Engineering an antibody Fv against a hemerythrin-like protein

The target is a hemerythrin-like domain-containing protein from a Deltaproteobacteria bacterium: MTSFDALESAHRDIVPRLQMLCDAVRDAGEKDQLVFFDEIRVRIEKAHSVDELLEPFMALSTSAFRGFAMNWESIAILDEVLETSSHISEILARGEETVH

The starting Fv is: VH: QVQLVQSGAEVKKPGASVKVSCKASGYSFLFSFMSWVRQAPGQGLEWMGWIQAFIGLTNYAQKLQGRVTMTTDTSTSTAYMELRSLRSDDTAVYYCAREPRAIPTLIELWGRGTLVTVSS VL: DIQMTQSPSSVSASVGDRVTITCRASQGISNYLAWYQQKPGKAPKLLIYAASRLQSGVPSRFSGSGSGTDFTLTISSLQPEDFATYYCQQFYSDDVTFGGGTKVEIK

Predicted starting complex, target first:
């Protein structure tokens, strides 16, 4: 059985990619997109427990329905973020998270 | 490796229903979208709709509204498409297809297809 | 509904030929256009997305161009394995539509 630390994975794998996404949408001048993704990034970065991941992961899961006109660089980064957050969410649903 | 494994061929009579399954593996299913596209013999591609597994949100092609239902079972990473009140012109190969999670309308990977034949 | 008009409906060409297929949208779709290849008896395969970006694993003889309403798929040097039907797809709107297809036959 493989140990899994959902909080560590979110900090290691999602936060840096969300920073890349924020940089890309900022460079594109997309203020509404930046506000949305940066708030999610900060919430995940500051999370101290798995429970604090639930709201930001829910927000991520609905990002396709926000009506954002995203450029292709931003779309590619977001797709990676969504794959990773989906993976962590599936592990959490199965109860395979490492207990502290 | 990403795989989409569809259920086997079906033969149905007019007025019946068919439910096609699509089991996904090799990628995270929960936040993903699954599209369904059909192709009548010798014809082009017709988009039927998509579903997002996590919250079950759907978007159906307008001409199929009321006849199609898409569902998922996240515990088995399986998507389902049910078409009701079948007619002979519903004879087609039905494909499930994976979409990027950020763009639920771009189809990037297709299943092998399920032939549904509707005949009297 | 965004209508996608492909032409020609079919083309016969020799190995090595340059083949050009066009797709026209009934309204502007920016670069939200994909191209698919379907060989007989097989599922479609994504070749190009965002009008001009090659999907991973697709040979470089395939290229796409265009923006707005007029789009082109080009096969620079036709190979025997390129016998297939090609479809364009707009993914600009929530109601996905495909072009009618272009069948490429090898002489």
């Amino acid at each position: 059985m493989t140990s899994f630390d959902a909080l560590e994975s979110a900090h290691r794998d999602i936060v840096p990619r969300l920073q890349m996404l924020c940089d890309a949408v900022r460079d594109a001048g997309e203020k509404d997109q930046l506000v949305f993704f940066d708030e999610i990034r900060v919430r995940i970065e500051k999370a101290h427990s798995v429970d604090e991941l639930l709201e930001p992961f829910m927000a991520l899961s609905t990002s396709a329905f926000r009506g954002f006109a995203m450029n292709w660089e931003s779309i590619a980064i977001l797709d990676e973020v969504l794959e990773t957050s989906s993976h962590i969410s599936e592990i959490l649903a199965r109860g395979e998270e490492t207990v502290h | 490796q990403v795989q989409l494994v569809q259920s086997g061929a079906e033969v149905k009579k007019p007025g019946a229903s068919v439910k096609v399954s699509c089991k996904a593996s090799g990628y995270s299913f929960l936040f993903s979208f699954m599209s369904w596209v059909r192709q009548a013999p010798g014809q082009g591609l017709e988009w039927m709709g998509w579903i997002q597994a996590f919250i079950g949100l759907t978007n159906y092609a307008q001409k199929l509204q009321g006849r199609v239902t898409m569902t998922t079972d996240t515990s088995t990473s399986t998507a389902y498409m049910e078409l009701r009140s079948l007619r002979s012109d519903d004879t087609a190969v039905y494909y499930c297809a994976r979409e990027p999670r950020a763009i639920p309308t771009l189809i990037e990977l297709w299943g092998r297809g399920t032939l549904v034949t509707v005949s009297s | 509904d965004i209508q996608m008009t492909q032409s020609p409906s079919s083309v016969s060409a020799s190995v090595g030929d340059r083949v050009t297929i066009t797709c026209r949208a009934s309204q502007g779709i920016s670069n939200y256009l994909a191209w698919y290849q379907q060989k007989p008896g097989k599922a479609p395969k994504l070749l190009i997305y965002a009008a001009s970006r090659l999907q991973s694993g697709v040979p470089s003889r395939f290229s796409g161009s265009g923006s707005g309403t007029d789009f082109t798929l080009t096969i620079s040097s036709l190979q025997p394995e390129d016998f297939a039907t090609y479809y364009c797809q707009q993914f600009y709107s929530d109601d996905v539509t495909f072009g009618g297809g272009t069948k490429v036959e090898i002489k």

The site is largely helical. CDR-H1 lies against target residues S86 to E90, CDR-H2 covers M58, S61 and F65, CDR-H3 reaches D79, L82 and E83, and the light chain gathers around W72. Binder residues carry the prefix H: or L: for the heavy or light chain, and target residues carry none. Numbering is sequential along each chain.

Each variant is compared with the template, the best design so far. All structures and outcomes are inferred from computational modelling, and none is measured.

Following L:R53G, the target is predicted to be bound about as well as by the starting template. The CDR-L2 arginine rests against W72, whereas glycine makes no lasting contact. That packing appears dispensable, but removing it brings no gain, and the template stands.

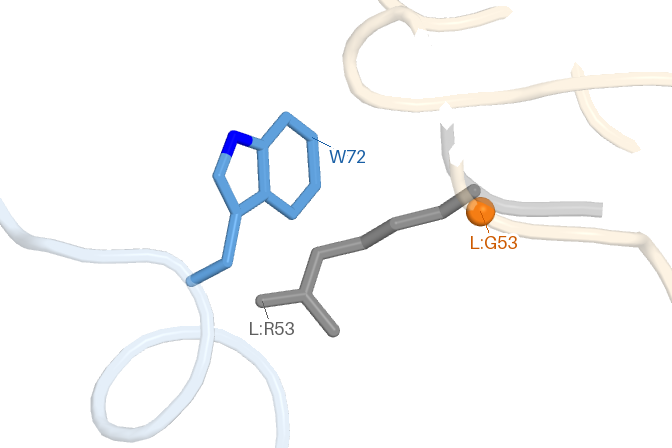
L:R53G beside W72, with the old side chain in gray, the new in orange and the target in blue. In every panel, a dashed line is a polar contact in that particular model; only those that persist from model to model count as bonds in the text.

The pair H:L106Q/L:Y49K underperforms the template in the prediction. Originally, framework residue L:Y49 lies against W72 and H:L106 in CDR-H3 grazes it. The variant cannot be placed reliably, so its contacts are unknown. Polar side chains may make poor neighbors for the indole ring, though neither substitution can be blamed alone.

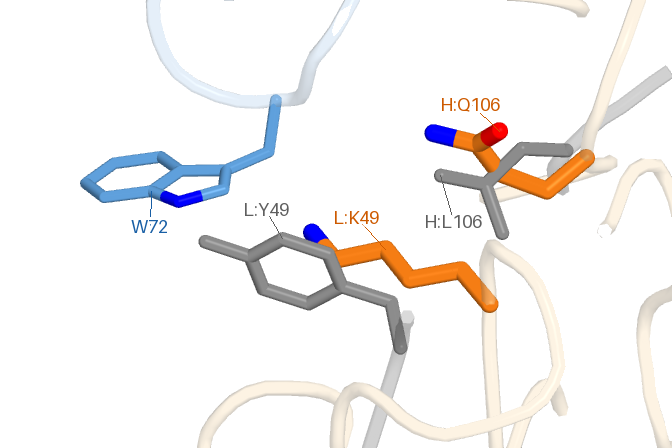
H:L106Q/L:Y49K around W72.

With H:P100V, the binder may well hold the target much as before, according to the model. Proline and valine both only brush D79 from CDR-H3, and the loss of packing between H:F33 and A64 has no evident cost. The proline stays.

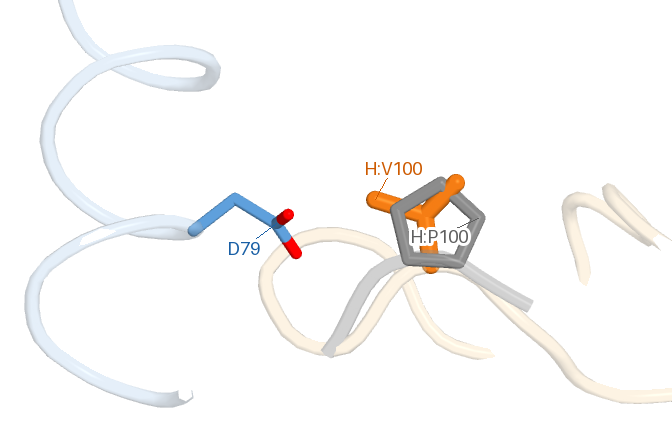
H:P100V near D79.

The H:L30F/H:Q52H variant's predicted affinity rises above the template's. In CDR-H1, phenylalanine keeps leucine's packing against S89 and E90 and extends to A93. In CDR-H2, histidine hydrogen-bonds to S61, where glutamine bonded to that residue's backbone. Elsewhere H:F31 reaches M58, H:R98 forms a salt bridge with E83 and H:R101 bonds to S86, while CDR-H1 gives up some contacts with S85, H87 and E90. Broader coverage of the helix may explain the gain, but the two substitutions are not separated. This variant becomes the template.

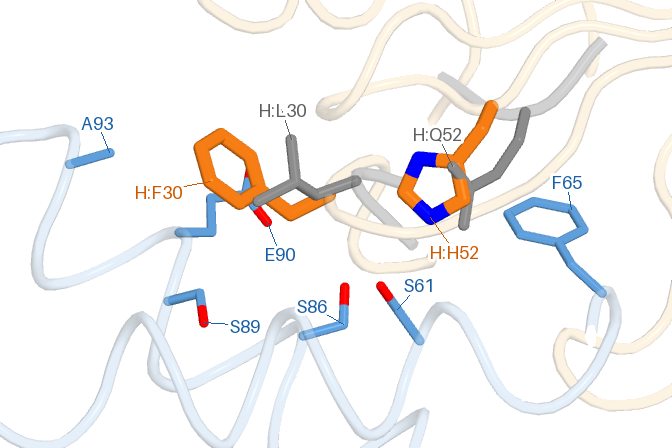
H:L30F/H:Q52H with S61, S89, E90 and A93.

Following H:S28N/H:F30T, the target is expected to be bound far more weakly. In the template, H:S28 sits against S86 and H87 and hydrogen-bonds to S86 and E90. No dependable pose emerges for the variant. Threonine probably cannot cover the surface from S89 to A93, and asparagine may fit poorly in the serine's place.

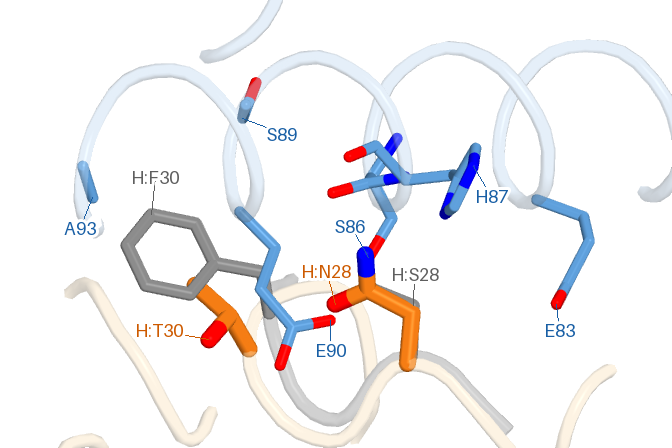
H:S28N/H:F30T laid onto the template's pose, with S86, H87, S89, E90 and A93.

The single substitution H:R101Y outperforms the template by a wide predicted margin. Tyrosine preserves this CDR-H3 position's backbone hydrogen bond to D79 and its packing on L82 and E83, and also lies against D79. The arginine's bond to S86 disappears, as do the salt bridges from H:R101 and H:R98 to E83, while H:F31 gains contacts with S85 and S86. Despite its acidic residues, this stretch of helix seems to suit a broad ring better than a flexible positive side chain. H:Y101 is carried forward.

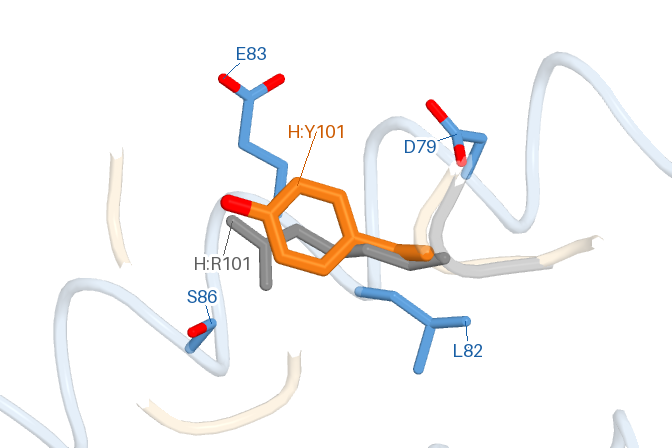
H:R101Y against D79, L82, E83 and S86.

With H:S28G/H:L57I/L:Y32R, the modelled binder holds the target about as avidly as before. Glycine gives up the serine's hydrogen bonds to S86, H87 and E90, although the H:F30 backbone gains one to E90. Isoleucine packs on F65 as leucine does, and arginine keeps the tyrosine's bond from CDR-L1 to the M70 backbone, while L:N31 loses its bond to W72. The serine's polar network thus looks replaceable. The template is unchanged.

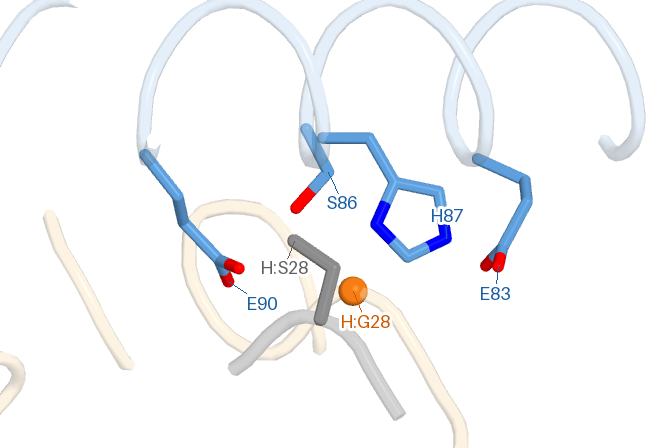
H:S28G beside E83, S86, H87 and E90.

The H:F30W/L:Y32L/L:F91L variant's computed affinity sinks below the template's. Tryptophan covers the same residues as H:F30 and adds a backbone bond to E90. L:L32 trades the bond to M70 for packing on W72, and L:L91 in CDR-L3 still touches W72. Losing the M70 bond or the light-chain rings could be responsible, as could the bulk of tryptophan.

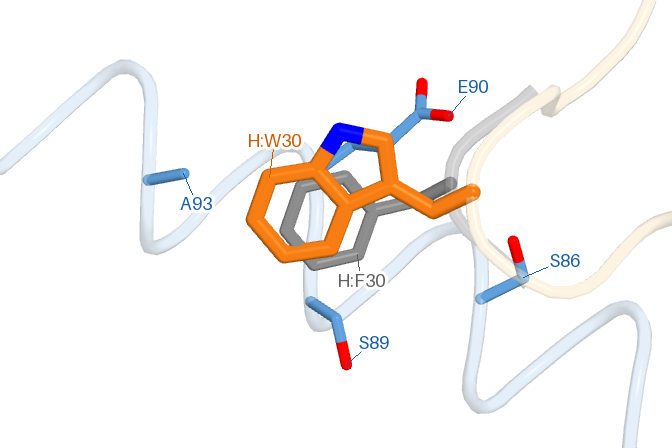
H:F30W against S86, S89, E90 and A93.

Following L:Y32R alone, predicted binding is about as good as the template's. Either side chain donates a hydrogen bond to the backbone of M70 in a target loop, which may be why they are interchangeable here. H:F33 again leaves A64 without apparent penalty. The template keeps its tyrosine.

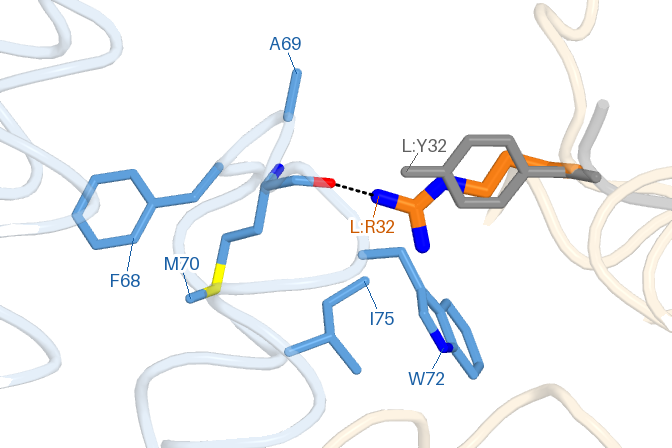
L:Y32R among F68, A69, M70, W72 and I75.

The set H:S28R/H:F29Y/H:L57F is predicted to underperform the template severely. Arginine contacts H87 and E90 but lacks the serine's hold on S86. H:Y29 gains a backbone bond to E90, and H:F57 stays on F65. Although H:F30 also gains backbone bonds, H:F31 leaves M58 and H:H52 loses its bond to S61. The larger side chains may together shift the heavy chain away from that part of the site.

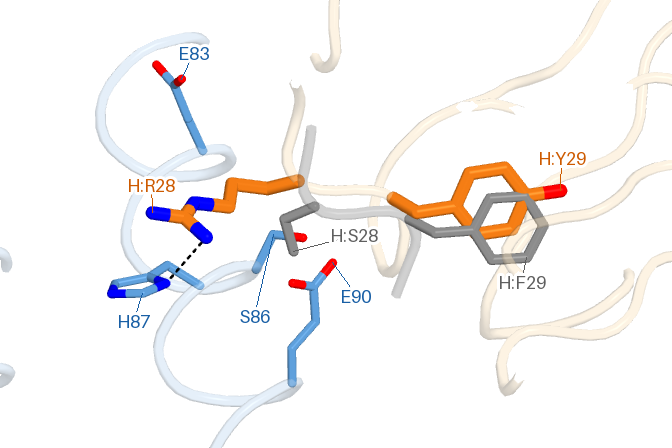
H:S28R/H:F29Y beside E83, S86, H87 and E90.

With H:F33Y, the binder is expected to bind much as before. The CDR-H1 ring remains on F65 and exchanges packing on A64 for a hydrogen bond to the S61 backbone. H:I55 and H:P104 also pick up packing on M58 and F65, respectively. These new contacts yield no clear advantage, and the substitution is left behind.

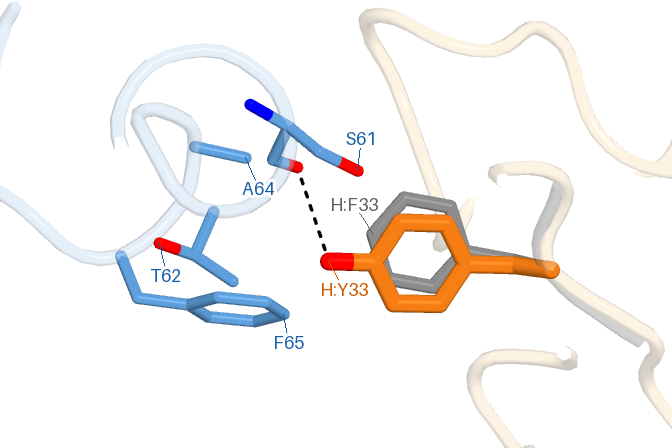
H:F33Y with S61, T62, A64 and F65.

The H:I103V/L:N31D/L:Y32R variant's modelled affinity climbs above the template's. The shorter valine withdraws from W72 and only skims I75. Aspartate keeps the asparagine's hydrogen bond to W72, and L:R32 now lies against W72 while still bonding to M70. Because L:Y32R was neutral alone, the gain seems to require at least one of its partners; perhaps trimming H:I103 lets the light chain settle around the indole. All three substitutions enter the template.

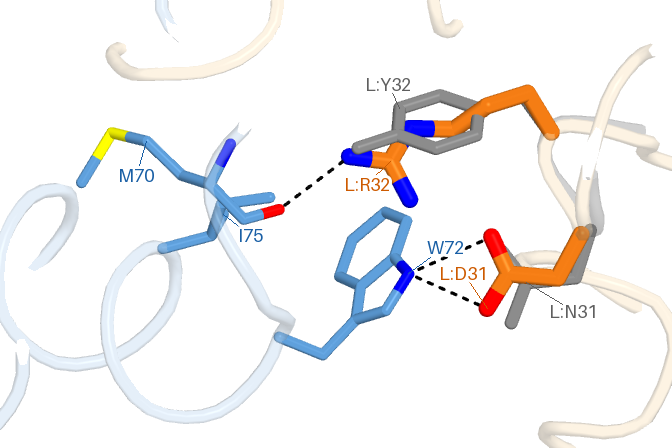
L:N31D/L:Y32R with M70, W72 and I75.

Following H:I55L/H:L57I, the target is predicted to be bound about equally well. H:L55 packs on M58, which the isoleucine only grazes, and H:I57 maintains contact with F65. This hydrophobic edge of CDR-H2 apparently accepts either isomer, and the template stands.

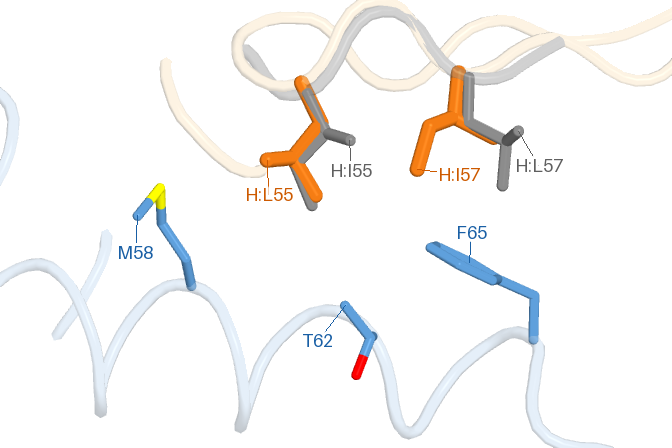
H:I55L/H:L57I beside M58, T62 and F65.

The pair H:Y101L/L:R32Y falls far short of the template in the prediction. Leucine retains the backbone bond to D79 and contact with L82 and E83, but no longer packs on D79. The restored L:Y32 scarcely reaches M70 and lacks the arginine's contact with W72. The returning salt bridge from H:R98 to E83 does not compensate. Given the earlier effect of H:R101Y, losing that ring is the likelier cause, although the light-chain substitution may contribute.

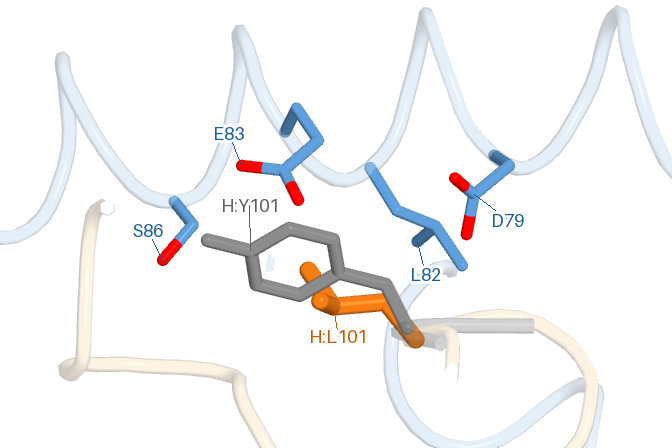
H:Y101L against D79, L82, E83 and S86.

With H:L57I/L:D31Y, computed binding stays about level, and the template is retained. Isoleucine again sits on F65, while tyrosine loses the aspartate's bond to W72 and finds no stable partner. Packing of L:R32 on W72 and of H:Y101 on D79 also lapses, so none of these lost contacts alone readily explains the earlier gains.

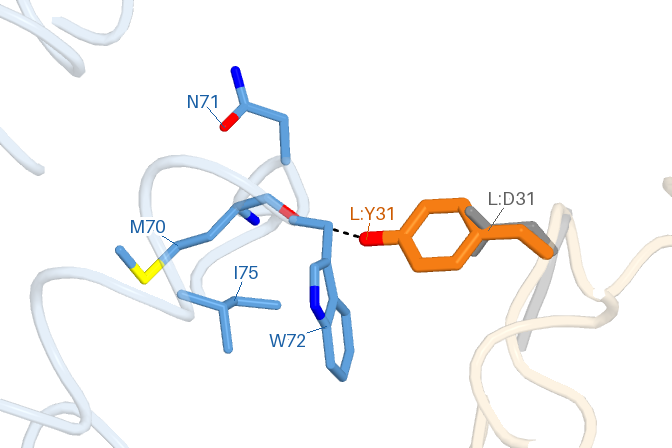
L:D31Y near M70, N71, W72 and I75.

The best design carries H:L30F/H:Q52H/H:R101Y/H:I103V/L:N31D/L:Y32R, has a confidently modelled interface and is predicted to bind far better than the starting Fv: VH: QVQLVQSGAEVKKPGASVKVSCKASGYSFFFSFMSWVRQAPGQGLEWMGWIHAFIGLTNYAQKLQGRVTMTTDTSTSTAYMELRSLRSDDTAVYYCAREPYAVPTLIELWGRGTLVTVSS VL: DIQMTQSPSSVSASVGDRVTITCRASQGISDRLAWYQQKPGKAPKLLIYAASRLQSGVPSRFSGSGSGTDFTLTISSLQPEDFATYYCQQFYSDDVTFGGGTKVEIK

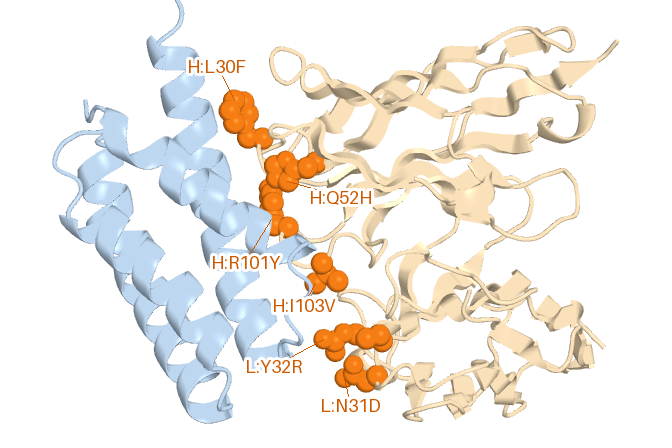
The final complex, with the target in pale blue, the binder in pale orange and side chains that differ from the start as orange spheres.

The predictions favor aromatic coverage of this target's helices. The clearest preference is for tyrosine at H:101, over D79, L82 and E83, even at the expense of salt bridges. Phenylalanine at H:30, reaching A93, is favored together with histidine at H:52, bonded to S61. H:F31, H:W50 and H:F54 supply further packing, though their importance is untested. Near F65, H:33 accepts phenylalanine or tyrosine, and H:57 leucine or isoleucine. Around W72, the favored arrangement keeps L:Y49 and L:F91 and combines valine at H:103 with aspartate at L:31 and an arginine at L:32 that bonds to the M70 backbone. L:31 also tolerates tyrosine, and L:53 glycine.

The predictions argue against giving up the ring at H:101. On the less certain evidence of combined substitutions, they also disfavor enlarging H:28, placing a small polar residue at H:30 and replacing the aromatic side chains that pack on W72. An added hydrogen bond or salt bridge is not in itself a sign of better predicted binding.